# Substitutions in a minibinder against a glutamyl-tRNA reductase dimerisation domain-containing protein

The target was a tetrapyrrole biosynthesis glutamyl-tRNA reductase dimerisation domain-containing protein from a Deltaproteobacteria bacterium, possibly a single domain of it.

Target sequence: MADAKHPVYALSREPSAERIAEMRREADFERRLDRAEDLAEGREQGLAEARDRLRVSLRDIVVSFCTAFDIELDDERRAKIASLDEAGLSALLDALFVRRAWP

The starting design was an 84-residue minibinder, with one helix and five strands contributing to the interface.

Starting sequence: MESLFDVIRDAVKEALAENPDPEFDYEAEIRTEDGRTYVLLLHVARKSPSEVVVEALIRDEDGSHLAMLFRMEDGEFELLRVVR

The site was mostly helical. It included the target's hydrophobic I61, F65, F69, L93 and F97, with R100 nearby, as well as a strand around Y9 and a charged helix bearing R19, E22 and M23. All structures and binding effects described here came from computation, and none was measured. Each round was compared with the working design, the best one found up to that point.

## Round 1: D60N

Binder D60, in strand 3, lay against target F69 and formed a salt bridge with target R100. With asparagine in its place, the modelled interface deteriorated sharply, and the variant could not be positioned reliably. Asparagine is similar in size but uncharged, so the lost attraction to R100 was the likely cause.

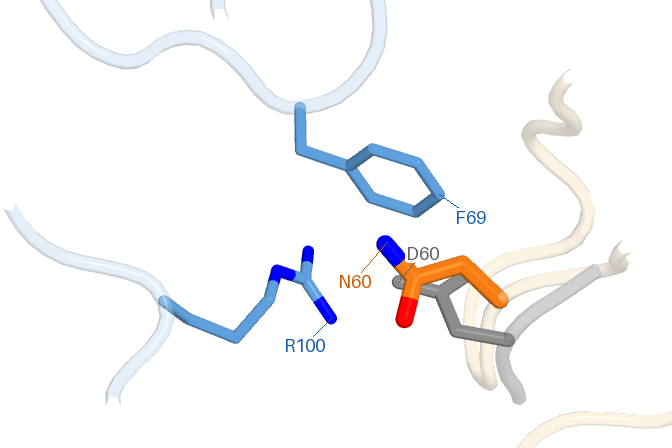
D60N overlaid on the earlier pose, with the old side chain in gray, the new one in orange and target F69 and R100 in blue. Each close-up shows one of several predicted models, with close polar atoms joined by dashes; the text goes by what most predictions agree on, which may be fewer bonds.

## Round 2: E27M and I58A

Binder E27, in strand 1, touched target P15, while binder I58, in strand 3, rested against target F97. Predicted affinity decreased greatly when they became methionine and alanine, and no dependable binding mode emerged. Shortening I58 may have left a gap beside the aromatic ring, but the loss of the glutamate could also have contributed.

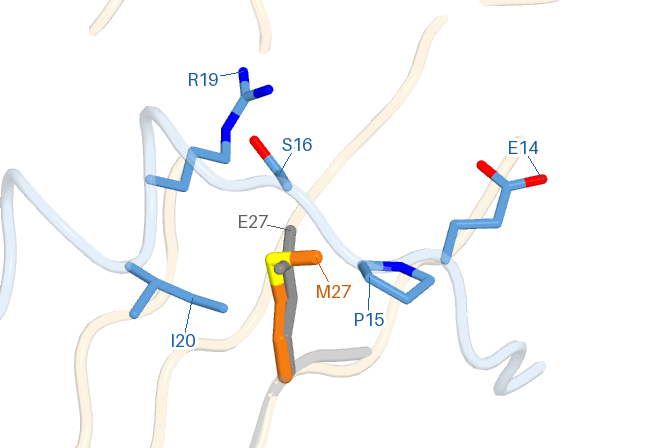
E27M overlaid on the earlier pose, near target P15, R19 and I20.

## Round 3: L42Y

Binder L42, in strand 2, had no consistent contact with the target. Tyrosine here made the modelled interface deteriorate and left the binder's placement uncertain. The contacts offered no explanation, although a larger ring might have disturbed the binder's own packing.

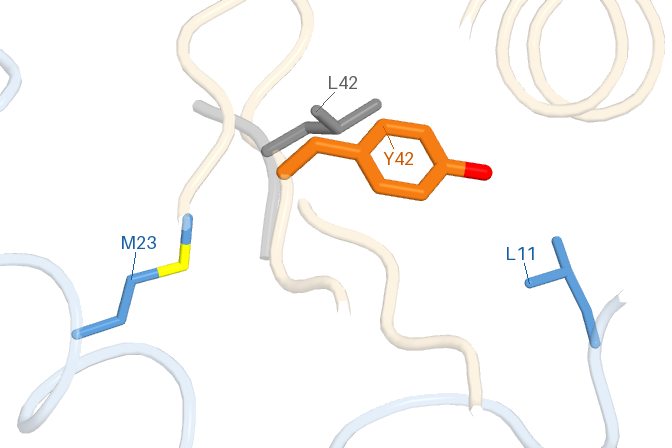
L42Y with target L11 and M23.

## Round 4: Y26S

Binder Y26, in strand 1, had no stable partner on the target. Exchanging it for serine left predicted affinity essentially unchanged. The serine only grazed target I20, while binder L4 gained contact with target Y9 and binder E27 paired with target R19. The ring appeared dispensable at this stage, but the substitution offered no advantage and was not kept.

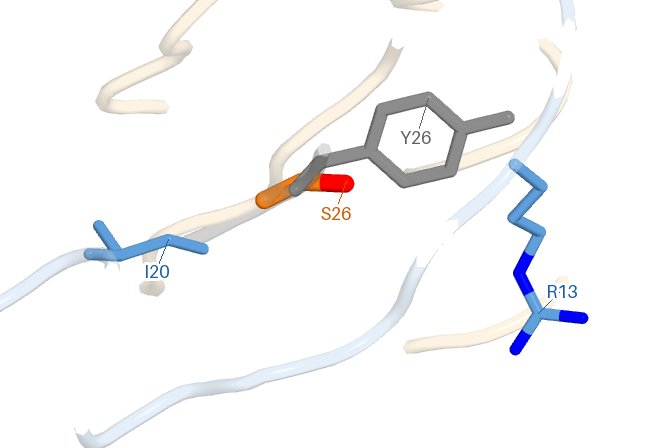
Y26S with target R13 and I20.

## Round 5: S50T

Binder S50 sat in a loop and made no regular target contact. With threonine, the modelled interface was about as good as before. The new residue also stayed clear of the target, which probably explained why an extra methyl group mattered so little. Serine was retained.

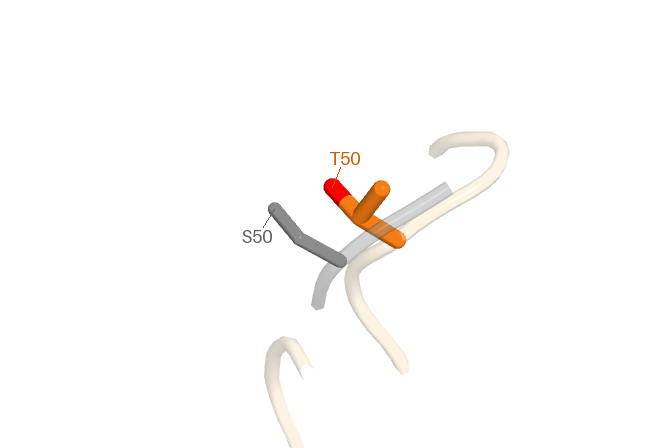
S50T, with no target residue close enough to be drawn.

## Round 6: A11S and R36E

Binder A11, in the helix, had no lasting target contact, whereas binder R36, in strand 2, lay against target R100 despite their shared positive charge. Introducing serine and glutamate caused a large decrease in predicted affinity, with no trustworthy arrangement of the complex. Charge alone would have suggested a benefit from glutamate. The arginine's packing may have been worth more, or serine may have weakened the helix; the two effects were not separated.

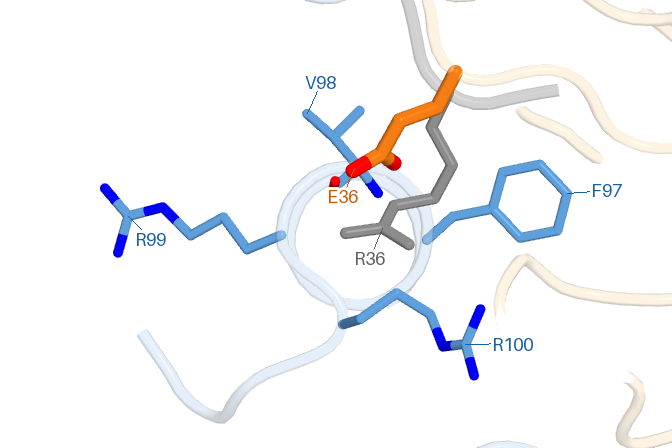
R36E overlaid on the earlier pose, beside target F97, V98, R99 and R100.

## Round 7: L57I

Binder L57, in strand 3, made only glancing contact with target M23. Its isomer, isoleucine, produced no appreciable change in predicted affinity. The M23 contact faded and the binder shifted, bringing binder L4 against target Y9 and binder E14 into a salt bridge with target R13. Either hydrophobic side chain seemed acceptable, and leucine stayed.

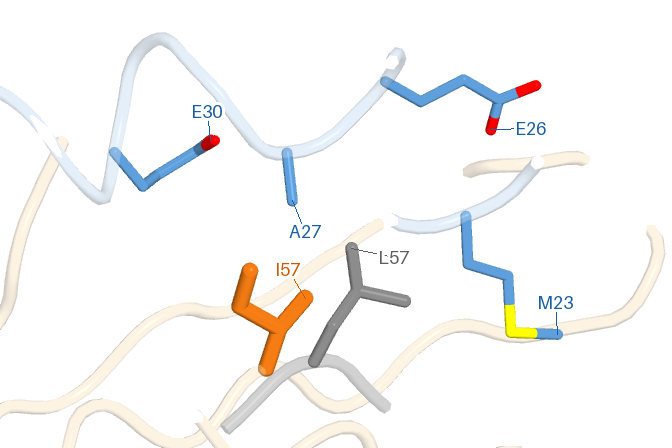
L57I with target M23, E26, A27 and E30.

## Round 8: K47E

Binder K47, in strand 2, formed a salt bridge with target E37. The modelled interface held steady when its charge was reversed. The glutamate paired with target R35 instead, and binder T32 lost contact with target F97. This stretch of the target offered partners of both signs, so one ion pair plausibly replaced the other. The substitution was not adopted.

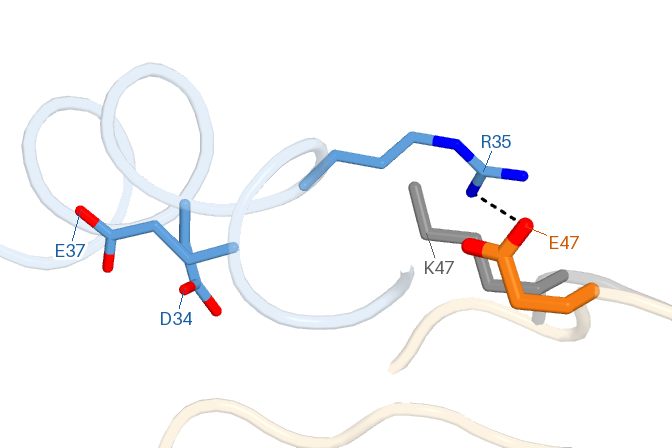
K47E with target D34, R35 and E37.

## Round 9: L66T

Binder L66, in strand 4, nestled against target S64 and F65. Threonine brought a severe deterioration of the modelled interface, and the binder's position could no longer be assigned with confidence. Being shorter and more polar, threonine probably could not cover this largely hydrophobic surface.

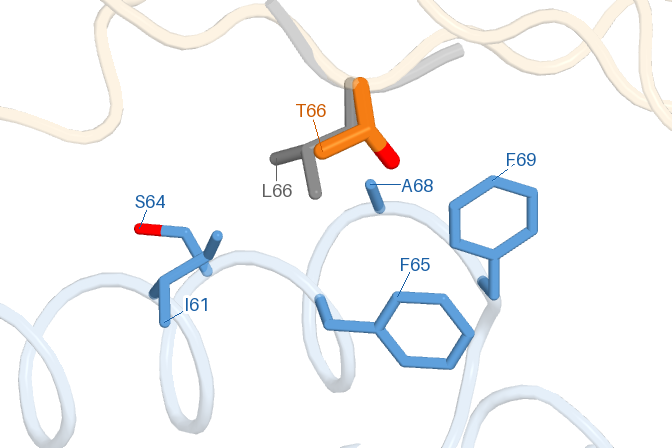
L66T overlaid on the earlier pose, facing target I61, S64, F65 and F69.

## Round 10: R36E and L41F

Glutamate again replaced binder R36, the neighbour of target R100. It was combined with phenylalanine at binder L41, a strand 2 residue that touched target M23. Predicted affinity decreased, and the geometry of the complex was uncertain. Both variants containing R36E had now lost ground, which cast suspicion on it without isolating it. The phenylalanine might also have crowded M23.

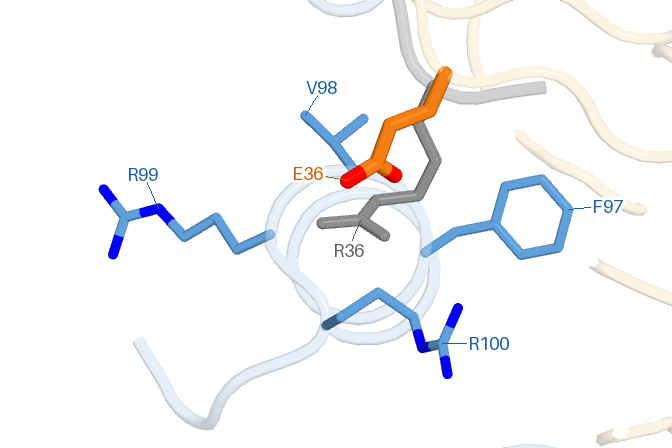
R36E overlaid on the earlier pose, with target F97 through R100.

## Round 11: I30L and L66N

Binder I30, in strand 1, contacted target Y9 and F97, and binder L66 contacted target S64 and F65. With leucine and asparagine at these respective positions, predicted affinity decreased steeply and no reliable pose was found. The result agreed with round 9 in suggesting that position 66 needed a hydrophobic side chain, although the share due to I30L remained unknown.

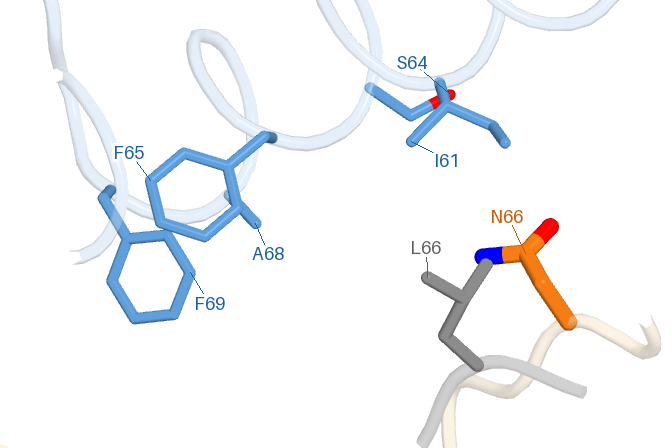
L66N with target I61, S64, F65 and F69.

## Round 12: D25Y and S64K

Binder D25, in strand 1, formed a salt bridge with target R24, and binder S64, in strand 4, touched target F69. When they became tyrosine and lysine, the modelled interface improved greatly, and this variant became the working design.

Binder Y25 now lay against target M23. Binder K64 extended across target A68 and F69 to form a salt bridge with target D70, although it also approached the positive R100. Elsewhere, binder E27 paired with target R19 and binder I58 reached target F69. The aromatic ring and the lysine's long hydrocarbon stem probably both added buried surface, but neither substitution was tested alone.

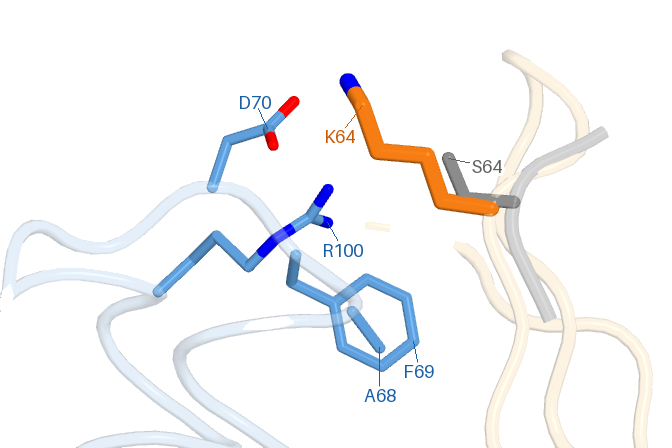
S64K with target A68, F69, D70 and R100.

## Round 13: E55L

In the working design, binder E55 of strand 3 touched target F29 and formed a salt bridge with target R32. Leucine at this position decreased predicted affinity by a wide margin. It contacted target F29, R32, L33 and A36, but the binder moved, separating binder I58 from target F69 and binder R71 from target A40. New contacts with target K5 and E26 did not compensate. The added hydrophobic contact apparently could not repay the lost ion pair and the displacement.

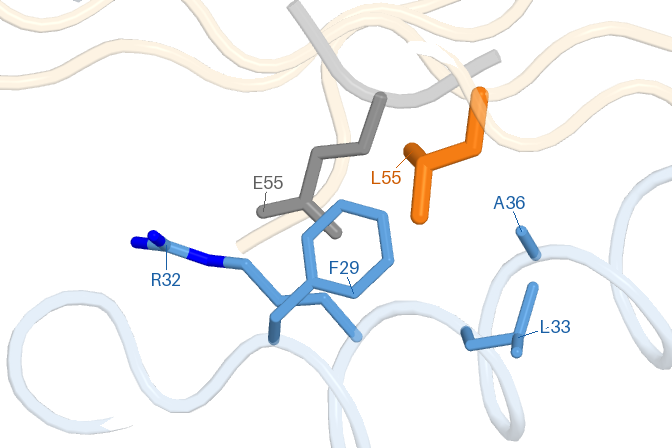
E55L with target F29, R32, L33 and A36.

## Round 14: V82N

Binder V82, in strand 5, sat against target D60, I61 and S64. The modelled interface deteriorated with asparagine. The new residue kept the I61 contact and hydrogen-bonded to target S64, but no longer packed against target D60. Binder I58 again lost target F69, though contacts appeared elsewhere with target Y9, P15 and R43. Valine's nonpolar, strand-favouring side chain probably suited this spot better than an amide.

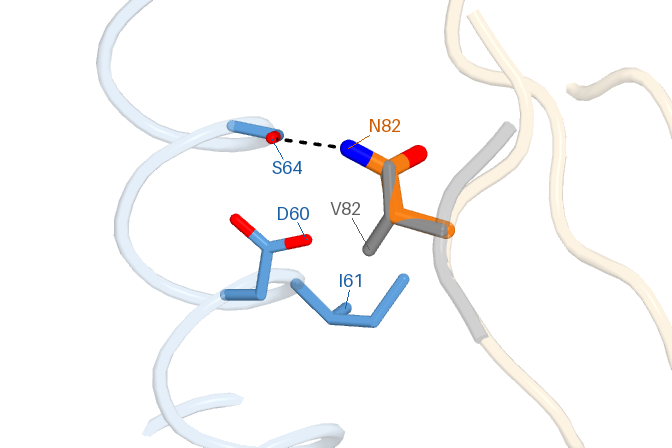
V82N with target D60, I61 and S64.

## Round 15: D60R

Binder D60, still touching target F69 and paired with target R100, was changed to arginine. A large decrease in predicted affinity followed, and the binder had no well-defined placement. Arginine would have put a bulky positive group beside R100. Together with round 1, this pointed to a need for negative charge here.

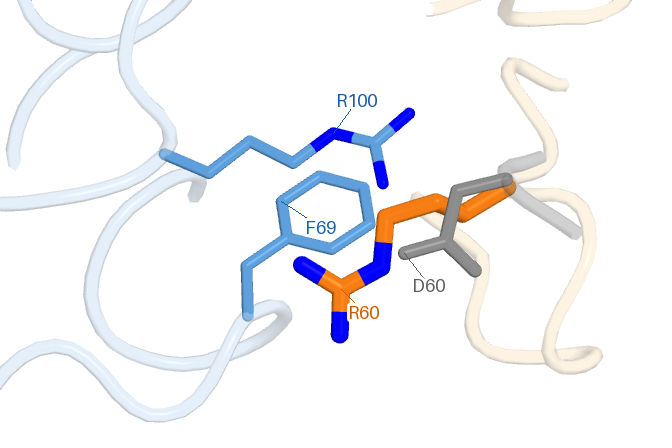
D60R overlaid on the earlier pose, next to target F69 and R100.

## Round 16: R59E

Binder R59, in strand 3, formed a salt bridge with target E22. Predicted affinity increased on reversal of its charge, and R59E was carried into the working design. The glutamate paired with target R19, despite remaining near the negative E22. Binder H43 also gained contact with target M23, and the charges of binder R36 and target R100 were no longer close. R19 may have been the better-placed partner, though these accompanying adjustments could have helped too.

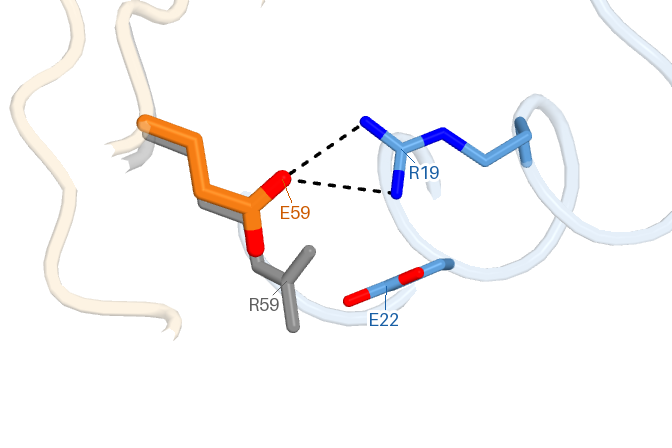
R59E with target R19 and E22.

## Round 17: E33P

Binder E33 occupied a loop and had no persistent target contact. Proline caused the modelled interface to deteriorate. It touched target V98, but binder E2 lost that same residue, binder I58 lost target F97, and the charge of binder R36 again approached target R100. Proline's rigid backbone may have reshaped the loop at the expense of nearby packing, and glutamate was retained.

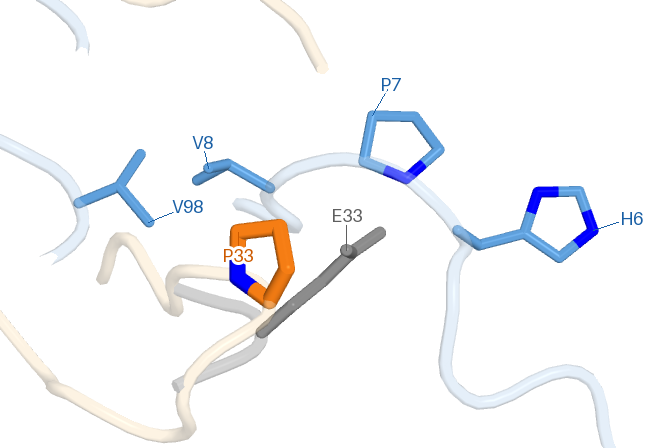
E33P with target H6, P7, V8 and V98.

## The design carrying D25Y, R59E and S64K

The best design overall was the one from round 16. Its predicted affinity was far above that of the starting design, and its interface was modelled with confidence.

Final sequence: MESLFDVIRDAVKEALAENPDPEFYYEAEIRTEDGRTYVLLLHVARKSPSEVVVEALIEDEDGKHLAMLFRMEDGEFELLRVVR

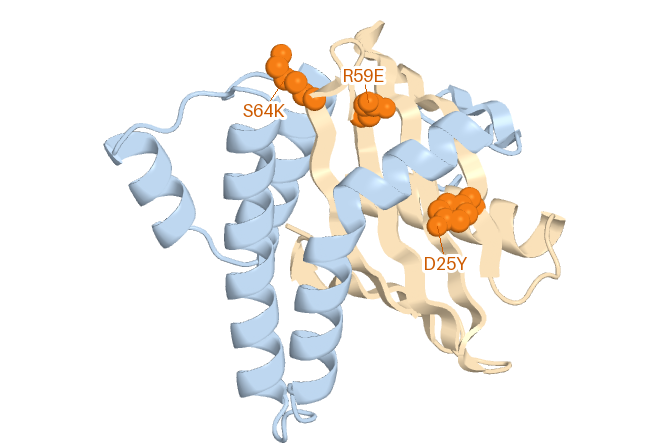
The final complex, with the target in pale blue, the binder in pale orange and side chains differing from the start as orange spheres.

In this model, binder L4, F5, Y38, I58, L66, M68, L79 and V82 covered the target's hydrophobic surface around I61, F65, F69, L93 and F97. Binder E27 and E29 made backbone hydrogen bonds with the target strand at A10, L11 and R13. Binder Y25 contacted target P15, I20, M23 and R24, and Y26 now hydrogen-bonded to target S12. Many of these positions were never varied, so their individual importance was untested.

The predictions favored an acidic side chain at binder position 60 facing target R100, leucine at 66 against target F65, and valine at 82 against target I61. They also favored glutamate at 59 for target R19, retention of glutamate at 55, and the combination of tyrosine at 25 near target M23 with lysine at 64 reaching target D70. Binder positions 26, 47, 50 and 57 tolerated the substitutions tried. The changes to avoid were loss of the negative charge at 60, polar residues at 66 or 82, leucine at 55, tyrosine at 42 and proline at 33, along with, less certainly, alanine at 58 and glutamate at 36.